# Side-chain replacements in a nanobody against FliT

The nanobody covers a helical surface of the flagellar protein FliT from Simiduia. Leucines, valines, a methionine and a tyrosine form a hydrophobic patch there, bordered by acidic and basic side chains.

Target sequence, possibly one domain of the protein: MSLVPHSQLRLVRIRKALEGALAAQEWDRLRQLDVDLMAALDQASDDPNRHPETLLSELAVIVDLYKDLVLSNELHRQTGGI

Starting nanobody: QVQLVESGGGLVRPGGSLRLSCAASGSTLGGVLAGWYRQAPGKQRELVARIIGSRFINYADSVKGRFTISRDNAKNAVYLQMNSLKPEDTAVYYCNALSFTEGVTDYWGQGTQVTVSS

Folding the sequences together gives this model.
């Protein structure tokens, strides 16, 4: 029963904030959270106490979230593009 | 507007090496997720390498050990080092990244041709 280190908890919090910003269409906030997520990923990767299984699980969630972001926005561009 | 420009493709003999570059113009190459895809004639576009953040990397099994993806945030660029090239690596290679300027938009470059032939 090892504890998930703070670096990985921060990663999860930022990912959840990304989900909220997308749902609220807060594009400026989403842009900042993308930057924050990049830094959090590096921090978690470099943490000697990282818990590999939960980190890999979170990476899979992040990849799926970004794929969904692209698909949703692709539909918007095709229907409302200027 | 973000535009992605691939470079570094060309004709090379089997066993040779090429280095592909992808640079964004007009904006930083942001986004946690970036990658390289390829499409050979008559085949579907397939993932070659994906970088997540700066250090988490996925490779297609067919290129593991031969290709290396890397990212240089200071130069706003993503690279694909291709070593030990084989004829089956012949394809158009595309860079892909996200932009958050006016929502979430994925950008693809125009593609760069890689041909591995005697």
């Amino acid at each position: 029963m090892s504890l998930v280190p703070h670096s990985q908890l921060r990663l999860v919090r930022i990912r959840k904030a990304l989900e909220g910003a997308l749902a609220a269409q807060e594009w400026d906030r989403l842009r900042q959270l993308d930057v924050d997520l990049m830094a959090a990923l590096d921090q978690a990767s470099d943490d000697p106490n990282r818990h590999p299984e939960t980190l890999l699980s979170e990476l899979a969630v992040i990849v799926d979230l970004y794929k969904d972001l692209v698909l949703s926005n692709e539909l918007h561009r095709q229907t409302g593009g200027i | 507007q973000v535009q992605l420009v691939e470079s570094g493709g060309g004709l090379v003999r089997p066993g040779g090496s090429l280095r592909l570059s992808c640079a964004a113009s007009g904006s930083t190459l942001g986004g946690v997720l970036a990658g390289w895809y390829r499409q050979a004639p008559g085949k579907q576009r397939e993932l070659v390498a994906r970088i997540i953040g700066s250090r988490f990397i996925n490779y297609a099994d067919s290129v593991k050990g031969r290709f290396t993806i890397s990212r240089d945030n200071a130069k706003n660029a993503v690279y694909l080092q291709m070593n030990s090239l084989k004829p089956e690596d012949t394809a158009v290679y595309y860079c892909n990244a996200l932009s958050f300027t006016e929502g979430v938009t994925d950008y693809w470059g125009q593609g760069t041709q890689v041909t591995v032939s005697s």

All structures and outcomes here are model predictions, untested by experiment. Numbering is sequential along each chain and follows no antibody scheme. Each round alters the template, meaning the best design so far. Replacements are always in the nanobody.

## Round 1: serine 54 to asparagine

Our calculations indicate that serine 54 to asparagine strongly favors complex formation. In CDR2, Ser54 hydrogen-bonds to the target's Asp42. Asparagine keeps that bond and also rests against Asp42 and Met38, so its longer side chain probably adds contact without giving up polarity. Elsewhere, the binder's Arg50 and Val104 gain contact with FliT's Val63 and Val70, respectively. This variant becomes the template.

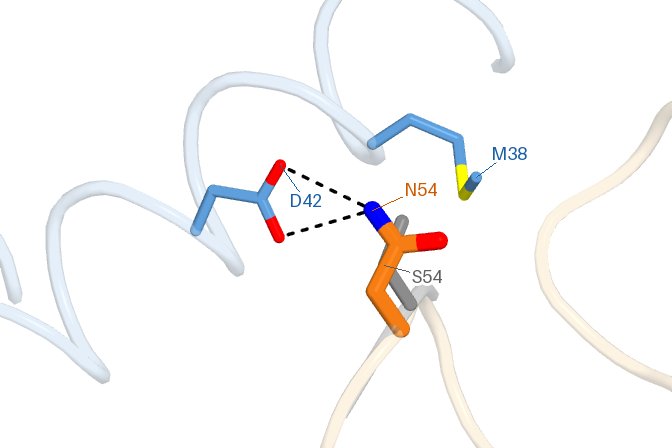
Serine 54 to asparagine near Met38 and Asp42, with the old side chain gray, the new one orange and target residues blue. Each close-up shows one of several predicted models, with close polar atoms joined by dashes; the text counts only contacts that most of the models share.

## Round 2: isoleucine 52 to tryptophan, threonine 101 to aspartate

Model output for isoleucine 52 to tryptophan with threonine 101 to aspartate: severely impaired binding. In the template, Ile52 of CDR2 lies against the target's Val63, and Thr101 of CDR3 grazes its Arg31. The variant cannot be placed reliably on FliT. Tryptophan may be too bulky, but the aspartate could also be responsible. Neither is kept.

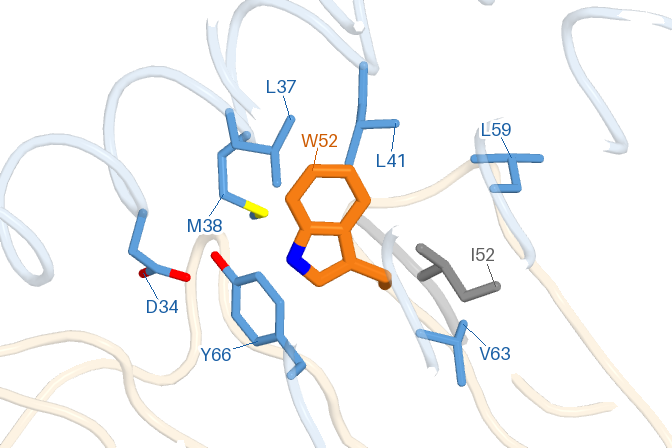
Isoleucine 52 to tryptophan, laid onto the earlier design's pose, near target residues including Leu41, Leu59 and Val63.

## Round 3: phenylalanine 100 to methionine, threonine 101 to leucine

In terms of predicted binding, phenylalanine 100 to methionine with threonine 101 to leucine improves on the template. Phe100 in CDR3 contacts FliT's Leu30, Arg31, Asp34 and Tyr66, with a backbone hydrogen bond to Arg31. Methionine loses that bond and the Leu30 contact, while Leu101 finds no lasting partner. The contacts do not explain the gain. Both replacements carry forward.

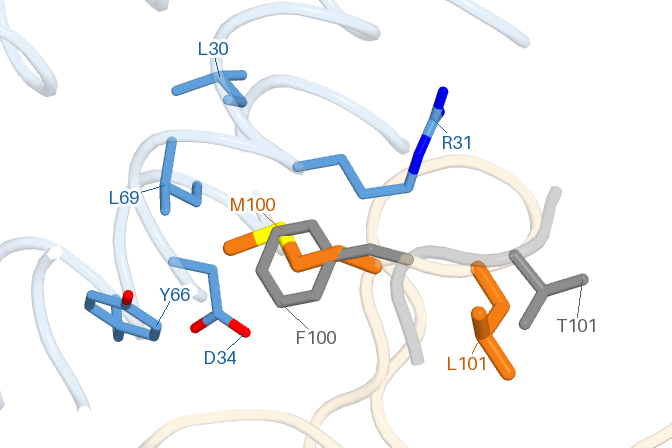
Phenylalanine 100 to methionine and threonine 101 to leucine, near the target's Leu30, Arg31, Asp34 and Tyr66.

## Round 4: valine 104 to alanine, aspartate 106 to glutamate

Valine 104 to alanine with aspartate 106 to glutamate is likely an improvement. The smaller residue at CDR3 position 104 gives up the target's Trp27 but still touches Leu69 and Val70 and keeps its backbone hydrogen bond to Asn73. Glu106 meets Val70 as aspartate did. The binder's Leu101 gains a backbone hydrogen bond to Arg31, suggesting that the loop settles better. Both join the template, and neither can be credited alone.

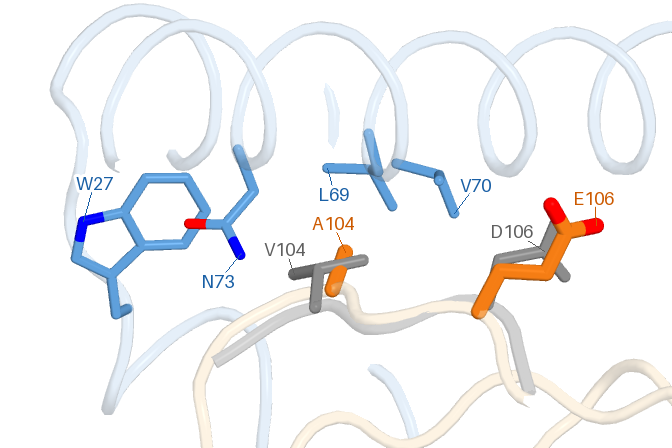
Valine 104 to alanine and aspartate 106 to glutamate, near the target's Trp27, Leu69, Val70 and Asn73.

## Round 5: valine 32 to phenylalanine, isoleucine 57 to alanine

Valine 32 to phenylalanine with isoleucine 57 to alanine is predicted to render the binder far less potent. Val32 in CDR1 nestles among FliT's Leu37, Met38, Leu41 and Tyr66, whereas Ile57 in CDR2 has no stable contact with the target. No dependable binding arrangement emerges. Crowding by the ring is a plausible cause, though this pair cannot establish it. The template stands.

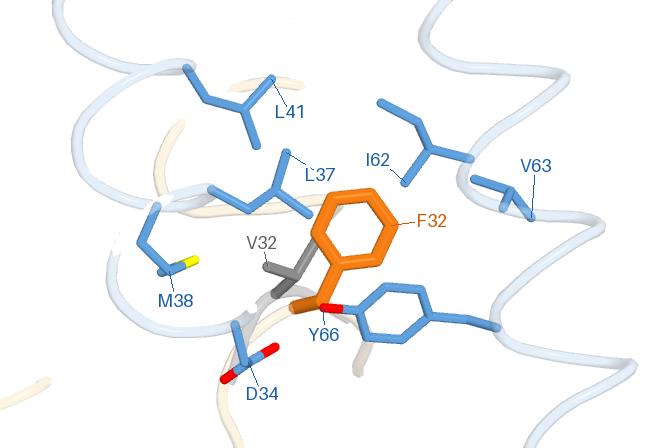
Valine 32 to phenylalanine among target residues including Leu37, Met38, Leu41 and Tyr66.

## Round 6: asparagine 58 to isoleucine, methionine 100 to leucine

The binder bearing asparagine 58 to isoleucine and methionine 100 to leucine is expected to engage FliT much less tightly than the template. CDR2 position 58 has no steady target contact either way. Leu100 keeps the target's Asp34 and Tyr66, loses Arg31, and picks up Leu30 and Leu69. That exchange does not readily explain so large a loss. Both are dropped.

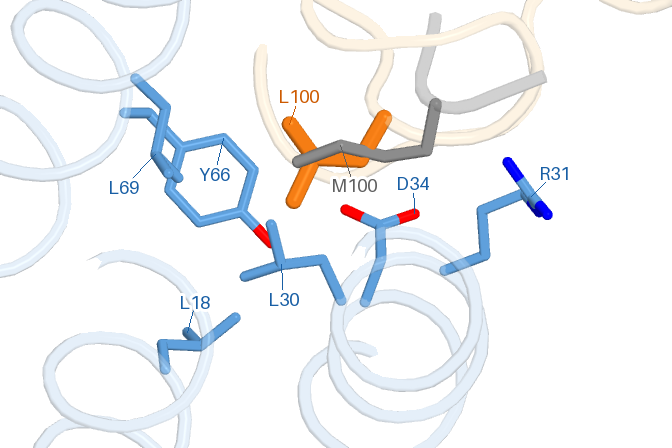
Methionine 100 to leucine near the target's Leu30, Arg31, Asp34, Tyr66 and Leu69.

## Round 7: valine 32 to phenylalanine

Our calculations indicate that valine 32 to phenylalanine alone strongly disfavors complex formation. Again the model finds no credible placement, so this replacement is enough to account for round 5. The hollow formed by the target's Leu37, Met38, Leu41 and Tyr66 seems too tight for a ring. Valine stays.

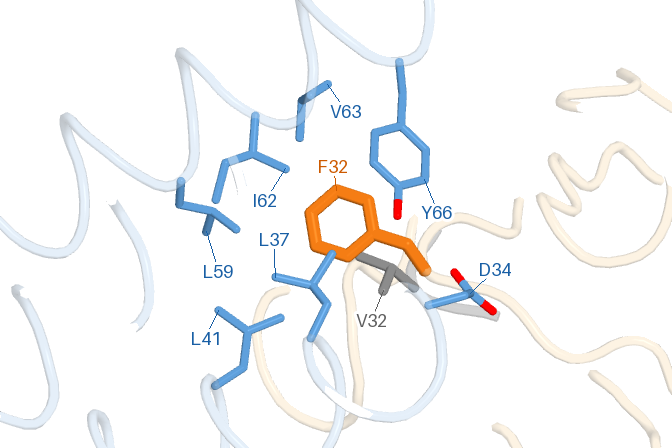
Valine 32 to phenylalanine near the target's Leu37, Leu41, Val63 and Tyr66.

## Round 8: leucine 33 to isoleucine

Model output for leucine 33 to isoleucine: impaired binding. Both side chains touch FliT's Val63 and Tyr66 from CDR1, but other contacts shift. The binder's Val32 trades Leu41 for Asp34, Met100 trades Arg31 for Leu69, Leu98 loses Val70, and Arg55 gains a hydrogen bond to Ser45. The change in side-chain shape may alter how the loops sit. Leucine is retained.

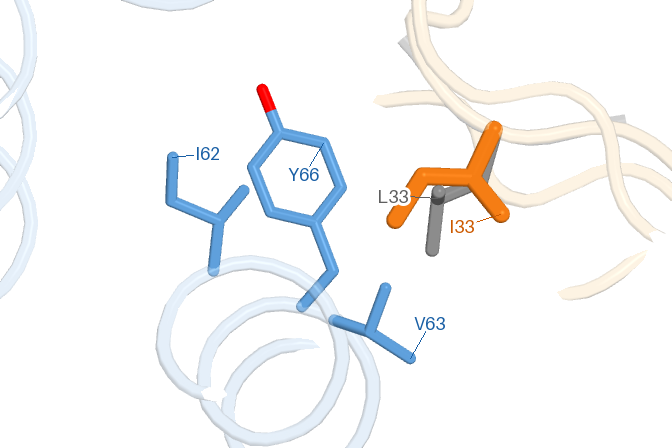
Leucine 33 to isoleucine beside the target's Ile62, Val63 and Tyr66.

## Round 9: phenylalanine 56 to tyrosine, leucine 98 to arginine

In terms of predicted binding, phenylalanine 56 to tyrosine with leucine 98 to arginine is a large step backward. Phe56 in CDR2 lies against the target's Leu41, Ala44, Ser45, Leu55 and Leu59. Tyrosine loses Ala44 but hydrogen-bonds to the Ser45 backbone. In CDR3, Arg98 keeps Val70 but loses the Tyr66 contact that leucine made, and nearby contacts rearrange. Putting polar groups on hydrophobic surface may be costly at either site. Neither is adopted.

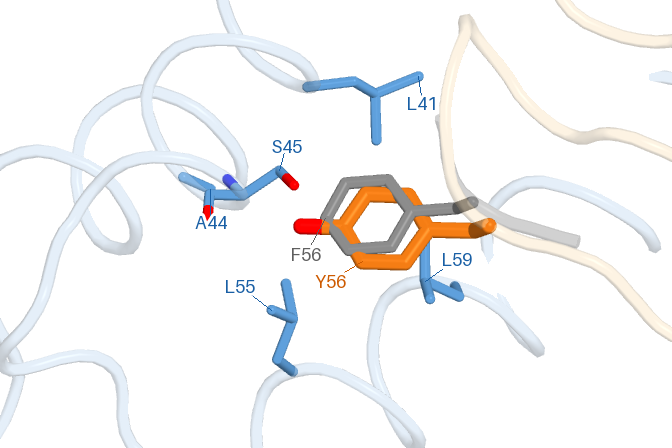
Phenylalanine 56 to tyrosine near the target's Leu41, Ala44, Ser45, Leu55 and Leu59.

## Round 10: glycine 30 to asparagine, threonine 105 to glutamate

Glycine 30 to asparagine with threonine 105 to glutamate is likely a gain in the model. Thr105 in CDR3 only brushes FliT's Asn73 and Arg77, while glutamate forms a salt bridge with Arg77. Asn30 in CDR1 lightly touches Met38, where glycine had no regular partner. Charge pairing is an appealing explanation, but it is not tested separately. Both enter the template.

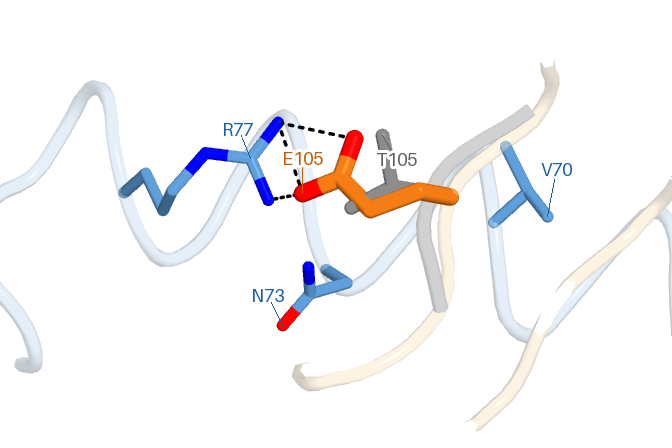
Threonine 105 to glutamate near the target's Val70, Asn73 and Arg77.

## Round 11: valine 32 to isoleucine, isoleucine 52 to proline

Valine 32 to isoleucine with isoleucine 52 to proline renders the binder far less potent in the calculations. In the template, Val32 fills its hollow and bonds through its backbone to the target's Asp34, while Ile52 covers Leu59 and Val63. The variant's position on FliT is uncertain. Added bulk at 32 or proline's backbone constraint at 52 could be responsible. Both are discarded.

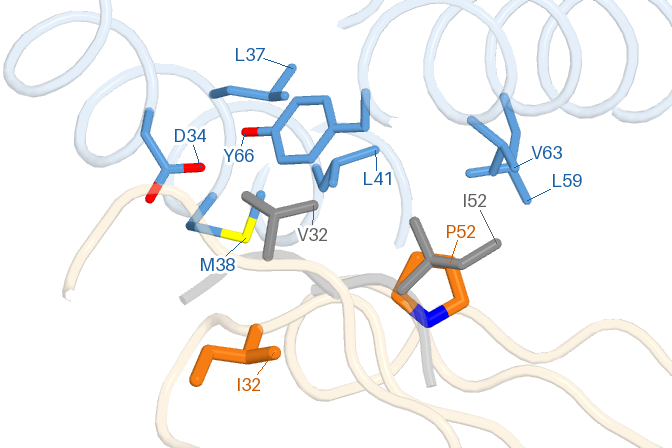
Valine 32 to isoleucine and isoleucine 52 to proline, near the target's Asp34, Leu41, Leu59, Val63 and Tyr66.

## Round 12: leucine 33 to tryptophan, glycine 103 to valine

The binder bearing leucine 33 to tryptophan and glycine 103 to valine is predicted to engage the target far less tightly. Leu33 sits against FliT's Val63 and Tyr66, and Gly103 in CDR3 skims Trp27 and Leu30. Both replacements add bulk, and either might explain why no trustworthy complex emerges. The template is unchanged.

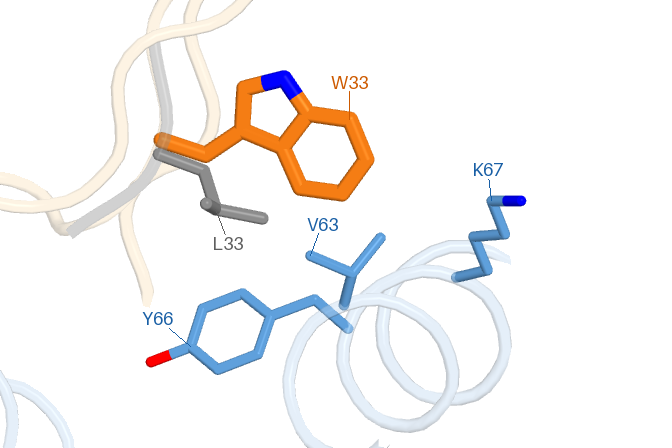
Leucine 33 to tryptophan near the target's Val63, Tyr66 and Lys67.

## Round 13: valine 32 to isoleucine

Our calculations indicate that valine 32 to isoleucine by itself strongly disfavors complex formation. Isoleucine still reaches the target's Leu37, Met38, Leu41 and Tyr66, but loses contact with Asp34, including the backbone hydrogen bond. The binder's Leu101 also stops resting on Arg31. Together with the phenylalanine result, this suggests there is no room for even one extra carbon. Valine remains.

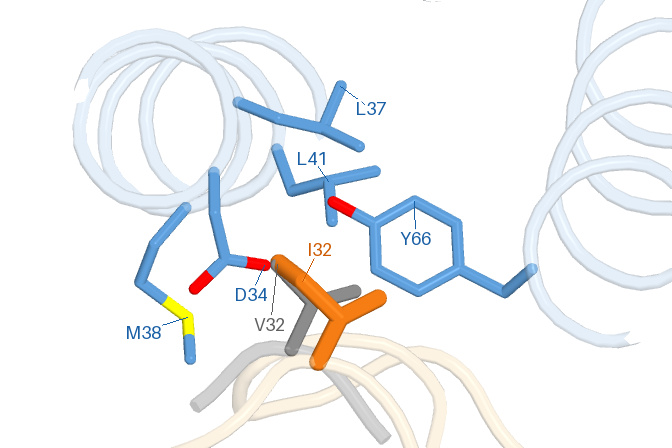
Valine 32 to isoleucine among the target's Asp34, Leu37, Met38, Leu41 and Tyr66.

## Round 14: methionine 100 to leucine, glutamate 105 to glycine

Model output for methionine 100 to leucine with glutamate 105 to glycine: impaired binding. Leucine keeps methionine's contacts with FliT's Leu30, Asp34, Tyr66 and Leu69, but loses the backbone hydrogen bond to Arg31. Glycine gives up the Arg77 salt bridge and only grazes Val70. Either loss could matter, and neither replacement is kept.

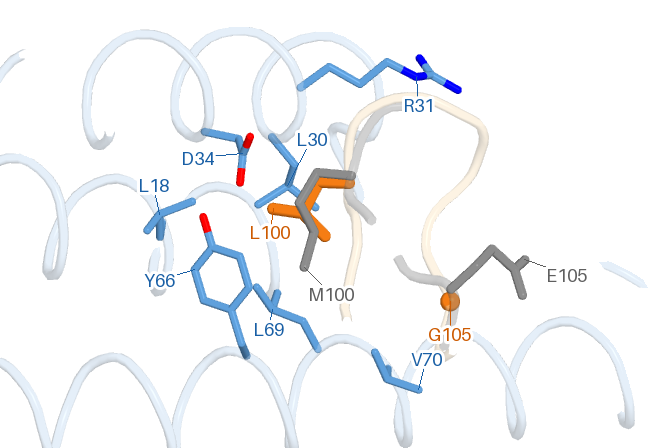
Methionine 100 to leucine and glutamate 105 to glycine, near the target's Leu30, Arg31, Tyr66 and Val70.

## Round 15: glycine 103 to serine

In terms of modelled binding, glycine 103 to serine is a step backward. Serine hydrogen-bonds to the target's Asn73, replacing glycine's faint contact with Trp27 and Leu30. However, the binder's Val32 loses Asp34, backbone bond included, and Met100 loses Leu30. Glycine's small size or flexibility may help the loops seat together, and it stays.

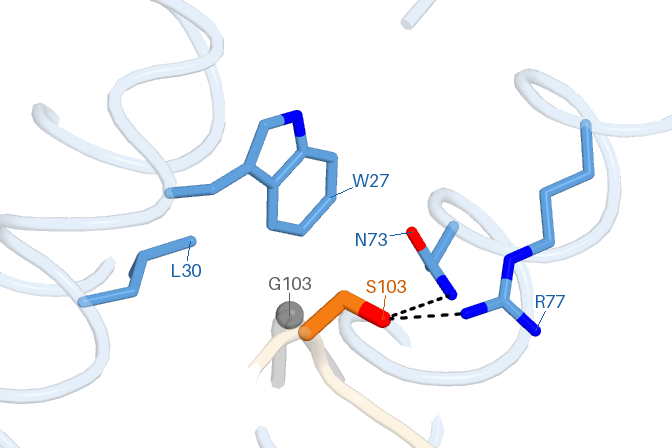
Glycine 103 to serine near the target's Trp27, Leu30, Asn73 and Arg77.

## Round 16: isoleucine 52 to threonine, glutamate 105 to aspartate

Isoleucine 52 to threonine with glutamate 105 to aspartate is likely a major setback. Asp105 preserves the salt bridge to FliT's Arg77. Thr52 only skims Leu41, Leu59 and Val63, where isoleucine pressed against the latter two, and the binder's Val32 loses Asp34 and Leu41. Poorer hydrophobic contact at 52 seems the likelier cause, though it is not isolated. The template stands.

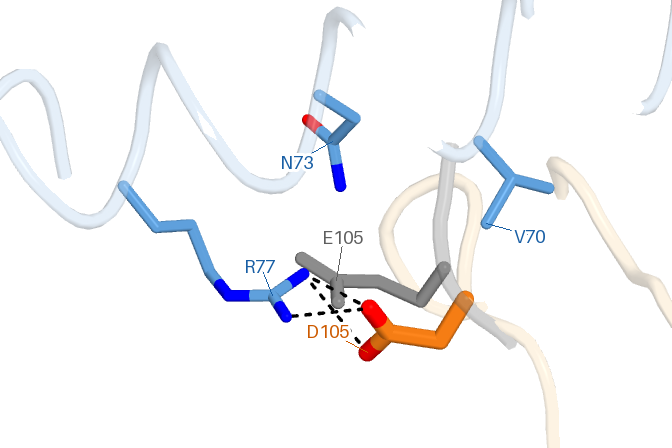
Glutamate 105 to aspartate near the target's Val70, Asn73 and Arg77.

## Round 17: asparagine 54 to valine, glutamate 106 to tyrosine

Asparagine 54 to valine with glutamate 106 to tyrosine is predicted to render the binder much less potent. Valine's side chain cannot make Asn54's hydrogen bond to the target's Asp42, and tyrosine adds a ring where Glu106 just brushes Val70. The model cannot settle on a complex, leaving the cause unresolved. Neither is adopted.

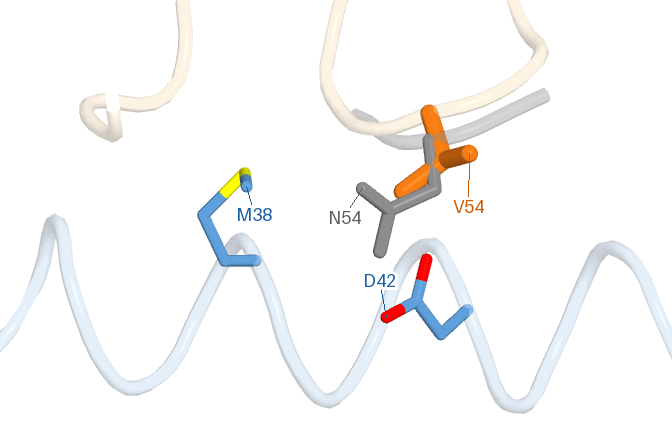
Asparagine 54 to valine beside the target's Met38 and Asp42.

## The resulting design

The best design is the template from round 10, carrying Asn30, Asn54, Met100, Leu101, Ala104, Glu105 and Glu106. Its predicted binding is far better than the starting nanobody's, and its interface is modelled with confidence.

Final nanobody: QVQLVESGGGLVRPGGSLRLSCAASGSTLNGVLAGWYRQAPGKQRELVARIIGNRFINYADSVKGRFTISRDNAKNAVYLQMNSLKPEDTAVYYCNALSMLEGAEEYWGQGTQVTVSS

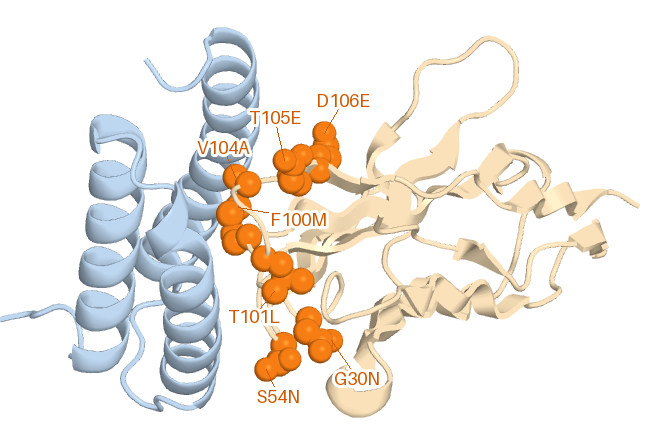
The whole final complex, with FliT pale blue, the nanobody pale orange and side chains that differ from the start as orange spheres.

## What FliT wants from a binder

The predictions favor closely fitted hydrophobic side chains at the center. The binder's Val32 belongs among FliT's Leu37, Met38, Leu41 and Tyr66, with its backbone bonded to Asp34, and Leu33 suits Val63 and Tyr66. On evidence from paired replacements only, they also favor Ile52 against Leu59 and Val63, Phe56 against Leu41, Leu55 and Leu59, Leu98 against Tyr66 and Val70, and Met100 against Leu30, Tyr66 and Leu69.

At the edge, they favor polar partners. The binder's Asn54, the one gain shown in isolation, bonds to FliT's Asp42, while Arg55 pairs with Asp46 and Glu105 with Arg77. Small residues at 103 and 104 accompany CDR3 backbone bonds to the target's Arg31 and Asn73.

The predictions argue against enlarging Val32, swapping Leu33 for isoleucine or adding a side chain at Gly103. More tentatively, they discourage polar groups on the hydrophobic patch. A new hydrogen bond is no assured gain if established contacts loosen elsewhere.